The target is a structural protein from Vibrionaceae.

Target sequence: MANILDQVATPKGIRNNNPGNIEDNGTPWRGRIGDDGRFIIFDKPENGIRAIARTLDTYNNKYGINTLERIISRWAPPSENNTDAYIAHAESALKISRYTPIGEQHKAALIKVIIKHENGQQPYSDKVIYDGIAAA

Starting minibinder sequence: QEEEEEEKNPYSRSGLSEEEYEDLEKLTKSEKKFINDEFNRLFPILAKNTSSDKYRLVKRKFYKKMTKRILRRKAQ

The two are predicted to dock like this:
């Protein structure tokens, strides 16, 4: 019997439990167990999601960055990304203008957009998403 | 608590320095559009593969050069 699934390549971010594709720059993230030469590998997905949430918190709390345009311009800067396409994805998914300030009530939805954009899929249950946010 | 302080590093996602982020924030929307259009014109093959490491590396170098040039002219 042939394999029911020809090996469907799991996106690297999902394999690494790092669905934000956070680069290894020496920051001692909770749950870091290694790296793949560029990106951090986390011990479980909640800690990878926690890292996304902590980064968003820092943007808001330290820099006053709280709109989709400003958040995504820092998260995925135009010097390395198609930033406008990323912002448009978030606007469409959240049904919010890129200029509208967002808050805690939008965090889970924004994290889901980030995961979908980075990996092409968002495979995590709401429990995993919210556990990661709560850990931040 | 010191563990949480270390995890607050705002530069961890992309590897850009704080200075690089600050410089990018000084650019207007039209200046960013100009740089993006020039990149796509000069590197059309790379522009088709926006997820590759080479795209990110080459684009970062190009953006840094163009940003410095634009900001220098503004300071005149």
């Amino acid at each position: 019997m042939a394999n029911i699934l020809d090996q469907v390549a799991t996106p690297k971010g999902i394999r690494n439990n790092n669905p934000g594709n956070i680069e290894d720059n020496g920051t001692p993230w909770r749950g870091r167990i290694g790296d793949d030469g560029r990106f951090i590998i986390f011990d479980k997905p909640e800690n990878g999601i926690r890292a996304i949430a902590r980064t968003l918190d820092t943007y808001n709390n330290k820099y006053g960055i709280n709109t989709l345009e400003r958040i995504i311009s820092r998260w995925a800067p135009p010097s390395e990304n198609n930033t406008d396409a990323y912002i448009a994805h978030a606007e469409s998914a959240l049904k919010i203008s890129r200029y509208t300030p967002i808050g805690e009530q939008h965090k889970a939805a924004l994290i889901k957009v980030i995961i979908k954009h980075e990996n092409g899929q968002q495979p995590y249950s709401d429990k995993v998403i919210y556990d990661g946010i709560a850990a931040a | 608590q010191e563990e949480e302080e270390e995890e607050k590093n705002p530069y961890s996602r992309s590897g850009l320095s704080e200075e690089e982020y600050e410089d990018l924030e000084k650019l207007t929307k039209s200046e960013k559009k100009f740089i993006n259009d020039e990149f796509n014109r000069l590197f059309p093959i790379l522009a088709k593969n926006t997820s590759s490491d080479k795209y990110r590396l080459v684009k970062r170098k190009f953006y840094k050069k163009m940003t410095k040039r634009i900001l220098r002219r503004k300071a005149q």

All structures and binding outcomes here were computed, and none was measured in an experiment.

## Trial 1: N9S, R13Y, E18D, L24V

In the starting binder, Arg13 lay in a loop against target Ile22 and Trp75, hydrogen-bonded to the target backbone and formed a salt bridge with Glu118. Binder Leu24 rested on target Ser79, Glu18 grazed target Tyr63, and Asn9 had no steady partner.

Predicted affinity decreased sharply, and no reliable binding pose emerged. Tyrosine cannot supply arginine's charge, making R13Y a plausible cause, although the four changes could not be separated.

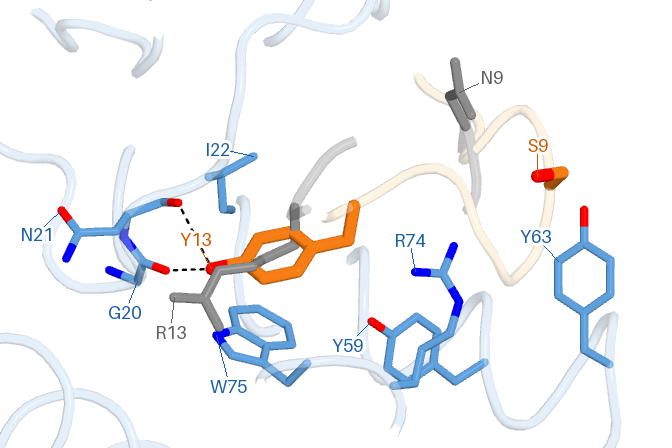
R13Y and N9S near target Ile22, Tyr63 and Trp75, with old side chains gray, new ones orange and target residues blue. Each close-up shows one of several predicted models, with close polar atoms joined by dashes; the text goes by what most predictions agree on, which may be fewer bonds.

## Trial 2: L16V

Leu16, in the same binder loop, packed against target Pro77.

With valine there, predicted affinity increased, and the variant became the parent. Val16 contacted target Glu80, while binder Ser14 settled against target Glu23. The shorter side chain may have let the loop sit more snugly.

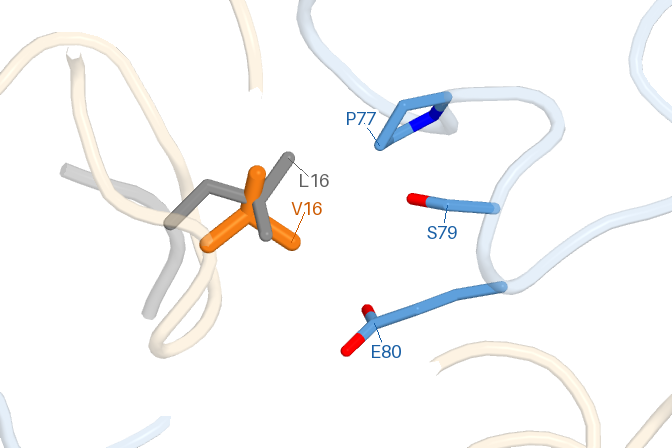
L16V beside target Pro77, Ser79 and Glu80.

## Trial 3: E5R, R13V, E18Q, K59R

Binder Glu5 formed salt bridges with target Arg50 and Arg54, and Glu18 with target Arg74. Arg13 held its site by target Trp75 and Glu118, while binder Lys59 hydrogen-bonded to the backbone of target Pro78 and Asn81.

A large decrease in predicted affinity followed, with no credible pose. Removing the charged partners of several target residues at once probably contributed.

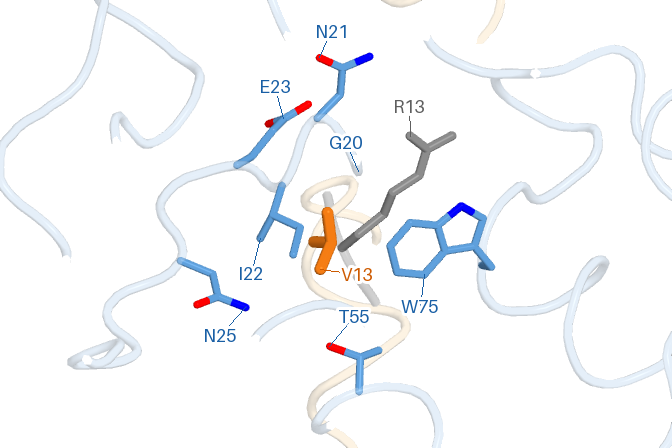
R13V laid onto the parent's pose, near target Ile22, Glu23 and Trp75.

## Trial 4: S51K

Ser51, in another binder loop, made no lasting contact with the target.

The change increased predicted affinity and was carried forward. Lys51 lightly touched the target from His117 to Gly120, perhaps helped by its length and by attraction to Glu118. Elsewhere, binder Asn9 gained a hydrogen bond to target Thr58, and Asp53 lost a salt bridge to target Lys12.

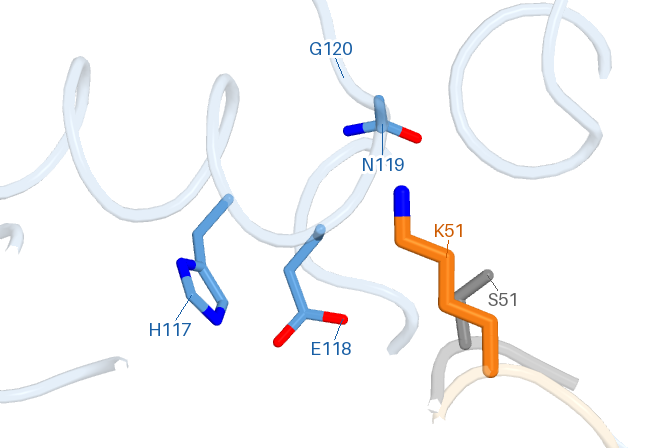
S51K beside target His117, Glu118, Asn119 and Gly120.

## Trial 5: E5K

Glu5, in the binder's first helix, touched target Trp29, hydrogen-bonded to the backbone of Arg30 and paired with Arg50 and Arg54.

Predicted affinity held about steady, so the parent stayed. Lys5 lay against target Pro28, and binder Glu3 picked up salt bridges to target Arg30 and Arg50. A neighbouring acid apparently covered for the missing one.

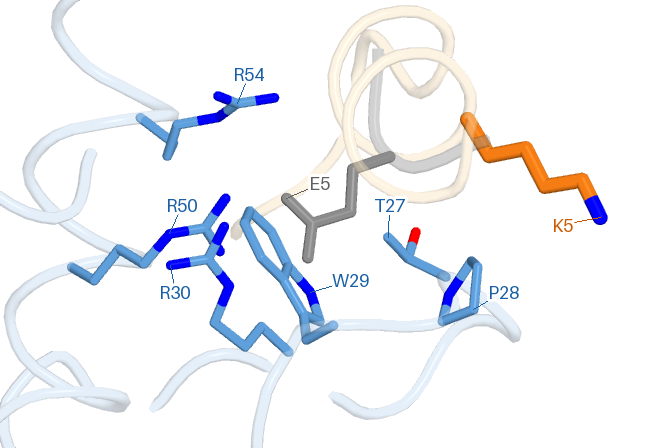
E5K near target Pro28, Trp29, Arg50 and Arg54.

## Trial 6: N9D, Y21F

Binder Asn9 hydrogen-bonded to target Thr58. Tyr21, in the binder's second helix, packed against target Arg74 and Pro77 and hydrogen-bonded to the Arg74 backbone.

Together the changes increased predicted affinity, and both entered the parent. Asp9 formed a salt bridge with target Lys62, while Phe21 kept the packing without the hydrogen bond. Binder Pro10 and Tyr11 gained contact with target Trp29 and Tyr59, respectively, though Glu5 lost contacts. The new charge pair may explain the gain, but neither change was tested alone.

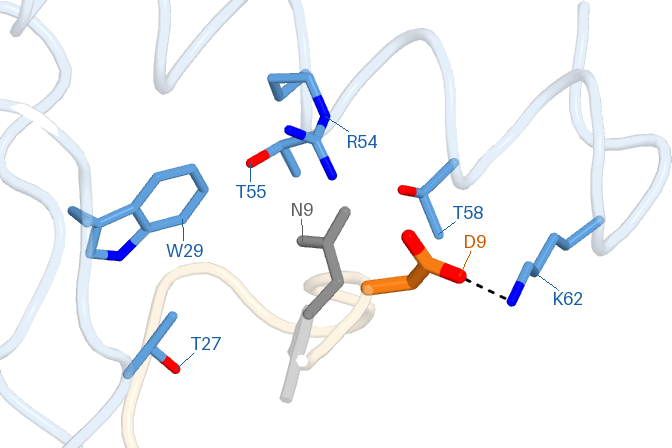
N9D near target Thr58 and Lys62.

## Trial 7: R13K, S14D, V16A, R56Q

Binder Arg13 bridged to target Glu118, Ser14 brushed target Glu23 and Glu80, and Val16 packed on target Pro77 and Glu80. Binder Arg56 touched target Glu80 and the like-charged Arg38.

Predicted affinity decreased steeply, and the variant could not be placed reliably. Lysine keeps arginine's charge but lacks its flat, hydrogen-bonding guanidinium group. Repulsion between Asp14 and the target glutamates, or reduced packing by Ala16, could also have mattered.

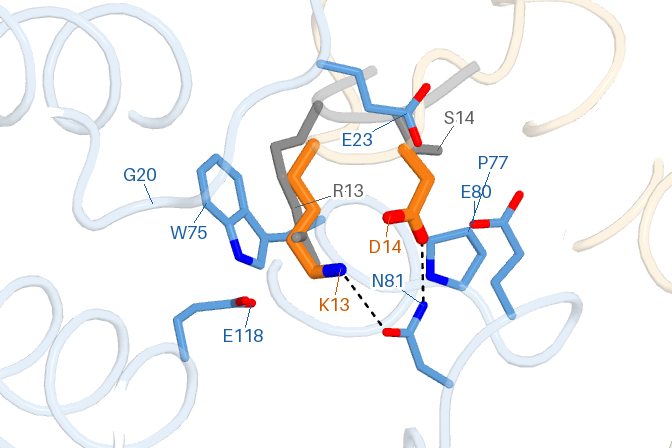
R13K and S14D near target Glu23, Trp75, Glu80 and Glu118.

## Trial 8: E6L, Y63W

Binder Glu6 skimmed target Pro28, Trp29 and Arg30. Tyr63, in the binder's fifth helix, lay against target Pro78 and Ser79.

The pair decreased predicted affinity substantially and was dropped. Leu6 packed on target Pro28, and Trp63 kept tyrosine's partners. However, binder Val16 lost target Pro77, and Tyr55 lost target Glu80 and Asn81. Looser packing along this target loop may have been costly, but which change caused it was unclear.

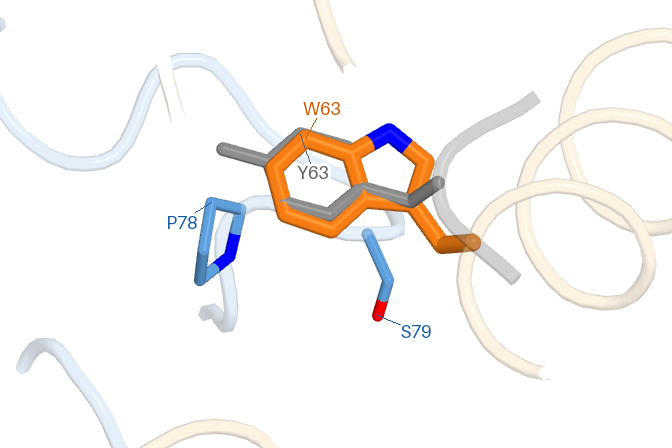
Y63W beside target Pro78 and Ser79.

## Trial 9: E7K, D9N, P10A, Y63W

In the parent, Glu7 had no steady partner, Asp9 paired with target Lys62, Pro10 touched target Trp29, and Tyr63 rested on target Pro78 and Ser79.

The result was a large decrease in predicted affinity. Lys7 grazed target Thr58 and Lys62, Asn9 touched target Thr27, Ala10 packed on target Trp29 and Thr58, and Trp63 added a hydrogen bond to the target Pro78 backbone. The Lys62 salt bridge was gone, as were binder Tyr11's contacts with target Tyr59 and Arg74. Those losses plausibly outweighed the gains.

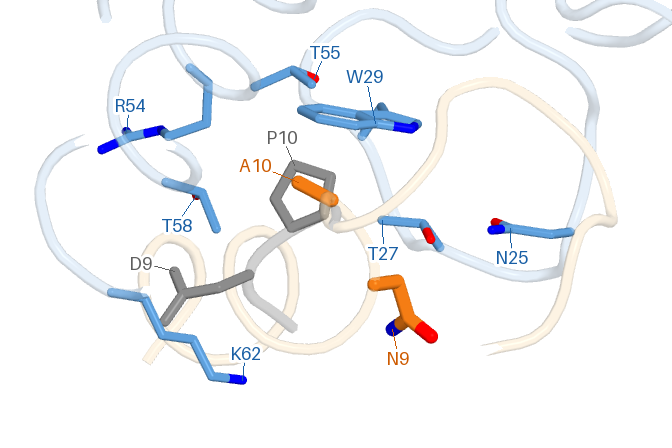
P10A and D9N near target Thr27, Trp29, Thr58 and Lys62.

## Trial 10: R13W, L24I, K51E, R60L

Binder Arg13 sat against target Ile22 and Trp75, Leu24 touched target Ser79, and Lys51 hydrogen-bonded to the target His117 backbone. Binder Arg60 formed a salt bridge with target Glu80 and a backbone hydrogen bond with Ser79.

No dependable pose was found, and predicted affinity decreased greatly. The changes removed the positive partners of target Glu118 and Glu80 and introduced an acid near Glu118, any of which could have hurt.

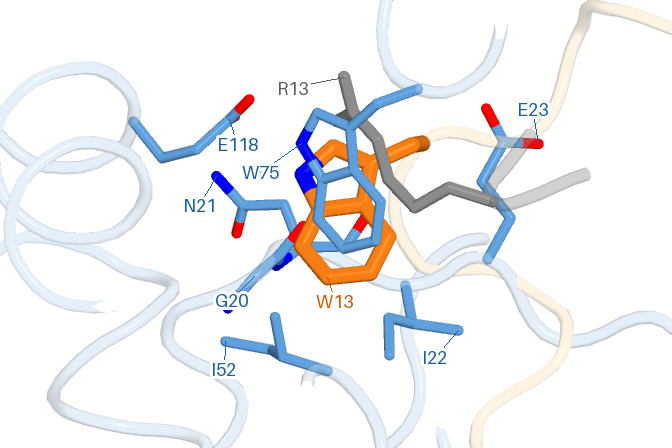
R13W laid onto the parent's pose, near target Ile22, Trp75 and Glu118.

## Trial 11: E3D, P10A, T50D, Y63W

Binder Glu3 had no regular contact, Pro10 lay on target Trp29, Thr50 just reached target Asn82, and Tyr63 packed on target Pro78 and Ser79.

Predicted affinity increased, and all four changes joined the parent. Asp3 remained free, and Ala10 kept target Trp29. Asp50 hydrogen-bonded to target Asn82, Trp63 to the target Pro78 backbone, and Arg13 to the target Asn21 backbone. These bonds may have outweighed the loss of binder Glu25's salt bridge to target Arg74. Since P10A and Y63W also appeared in trial 9, the accompanying changes evidently mattered.

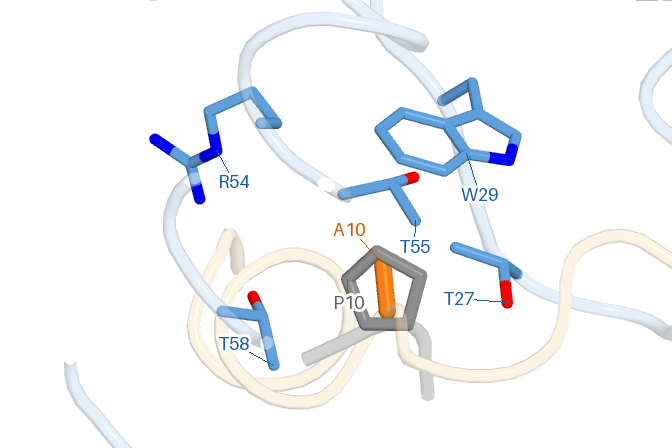
P10A near target Trp29, Thr55 and Thr58.

## Trial 12: G15S

Gly15, in the binder loop, hydrogen-bonded through its backbone to target Glu23.

Predicted affinity was essentially unchanged, and glycine was retained. Ser15 only brushed target Glu23 and Glu80, and binder Arg13 lost its bond to target Asn21. The position seemed to tolerate a small side chain without benefiting from it.

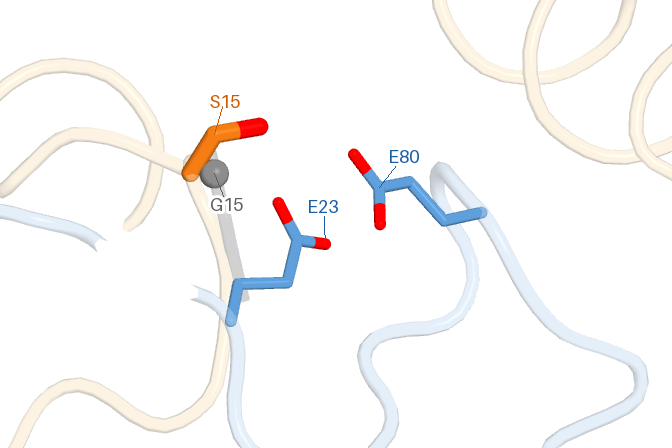
G15S beside target Glu23 and Glu80.

## Trial 13: E4Y, K59H

Binder Glu4 paired with target Arg30. Binder Lys59 lay on target Ser79 and hydrogen-bonded to the backbone of Pro78 and Asn81.

These changes brought a steep decrease in predicted affinity. Tyr4 merely grazed target Arg54, and His59 bonded to the target Ser79 backbone instead. Binder Tyr11 also lost its hold on target Arg74. Histidine is probably too short to reproduce lysine's bonds, though the lost Arg30 salt bridge may share the blame.

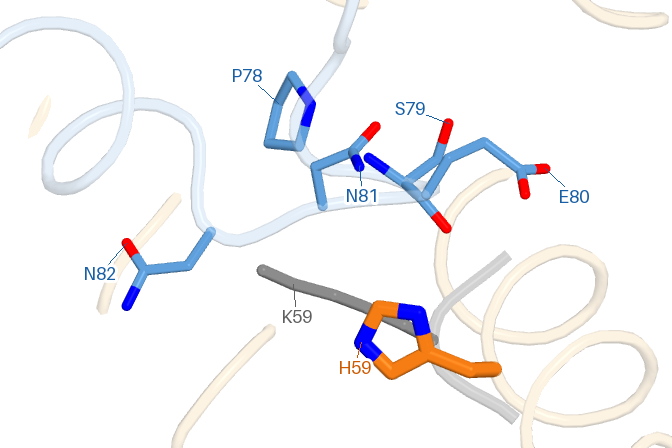
K59H beside target Pro78, Ser79 and Asn81.

## Trial 14: W63I

Binder Trp63 packed against target Pro78 and Ser79 and hydrogen-bonded to the Pro78 backbone.

Isoleucine decreased predicted affinity, so tryptophan stayed. Ile63 touched only target Ser79, and new contacts elsewhere, including a salt bridge from binder Arg56 to target Glu80, did not compensate. This single change suggested that a broad ring with a hydrogen-bond donor suits the site better than a branched aliphatic group.

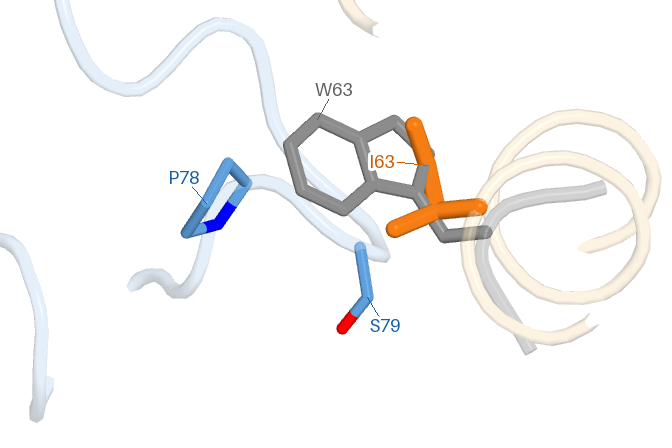
W63I beside target Pro78 and Ser79.

## Trial 15: E7K

In this parent, Glu7 touched target Trp29, bonded to the Arg30 backbone and formed salt bridges with Arg50 and Arg54.

Reversing the charge left predicted affinity about the same, and the change was not kept. Lys7 hardly touched target Arg54, but binder Asp3 took over the salt bridges and Glu6 packed on target Trp29. As in trial 5, the acidic residues appeared to stand in for one another.

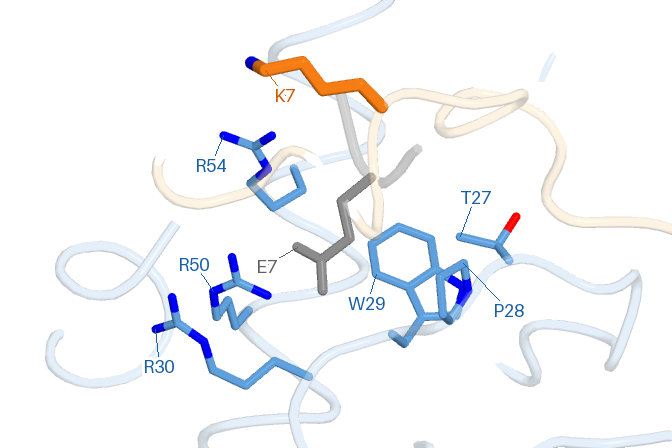
E7K near target Trp29, Arg30, Arg50 and Arg54.

## Trial 16: N36D

Asn36, in the binder's third helix, had no persistent target contact.

Predicted affinity showed no real change, and the parent was kept. Asp36 found no partner either, probably because it lay away from the interface.

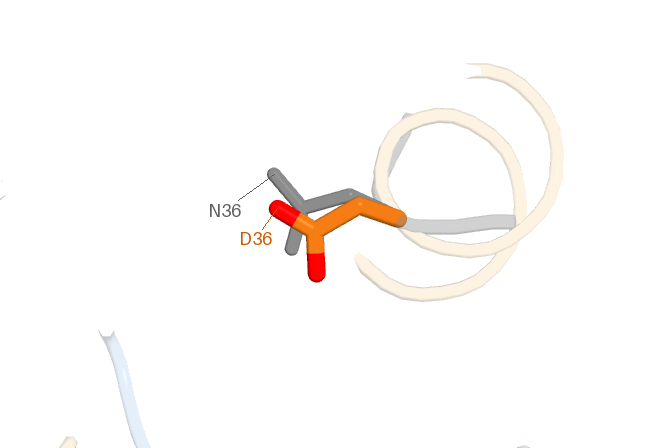
N36D, with no target residue close enough to be drawn.

## Trial 17: R13G, E18Y

Binder Arg13 hydrogen-bonded to the backbone of target Gly20, Asn21, Glu23 and Trp75, packed on Ile22 and Trp75, and paired with Glu118. Binder Glu18 paired with target Arg74.

Predicted affinity decreased heavily, and the variant was set aside. The pose shifted: Gly13 made only a backbone bond to target Trp75, Tyr18 had no steady contact, and binder Glu7 lost contacts around target Arg30. Losing the arginine's anchoring side chain was the likeliest cause, though E18Y also removed a salt bridge.

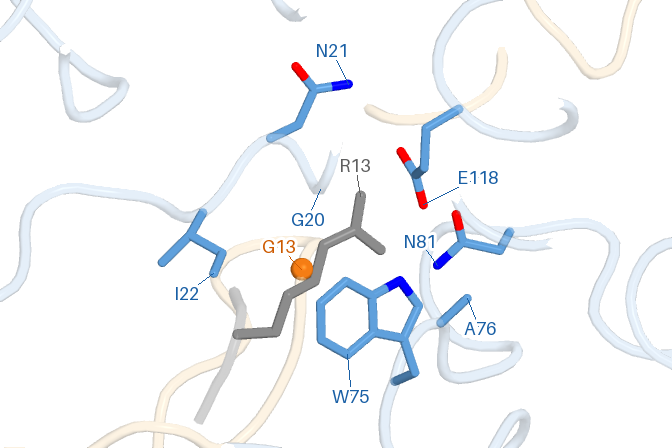
R13G near target Gly20, Ile22, Trp75 and Glu118.

## The final design

The best design came from trial 11 and carried E3D, N9D, P10A, L16V, Y21F, T50D, S51K and Y63W. Its modelled interface was confident, and its predicted affinity was far higher than at the start.

Final sequence: QEDEEEEKDAYSRSGVSEEEFEDLEKLTKSEKKFINDEFNRLFPILAKNDKSDKYRLVKRKFWKKMTKRILRRKAQ

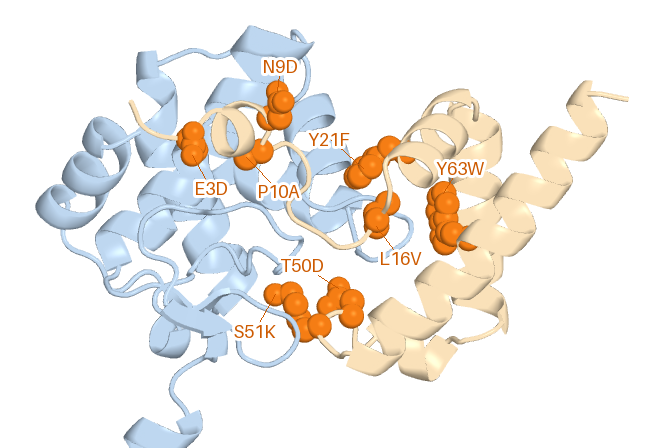
The final complex, with the target pale blue, the binder pale orange and side chains that differ from the start shown as orange spheres.

## What the predictions favored

The predictions favored arginine at binder position 13, packed against target Ile22 and Trp75 and paired with Glu118. Every variant lacking it fared far worse, even with lysine, although it was never changed alone.

Along the target loop from Pro77 to Asn82, they favored valine over leucine at binder position 16 and tryptophan over isoleucine at 63. The best design also used the aromatic Phe21 against target Arg74 and Pro77, Lys59 for backbone hydrogen bonds, Arg60 for target Glu80, and Asp50 for target Asn82. Lysine at 51, near target His117, did better than serine.

The target's basic residues were best met by acids: binder Asp9 for Lys62, Glu18 for Arg74, and the N-terminal cluster for Arg30, Arg50 and Arg54. That cluster tolerated a single charge reversal at position 5 or 7.

On these predictions, a binder should avoid replacing Arg13, stripping several charge pairs at once, or loosening Tyr11 from target Arg74, with the caution that these warnings came from combined changes.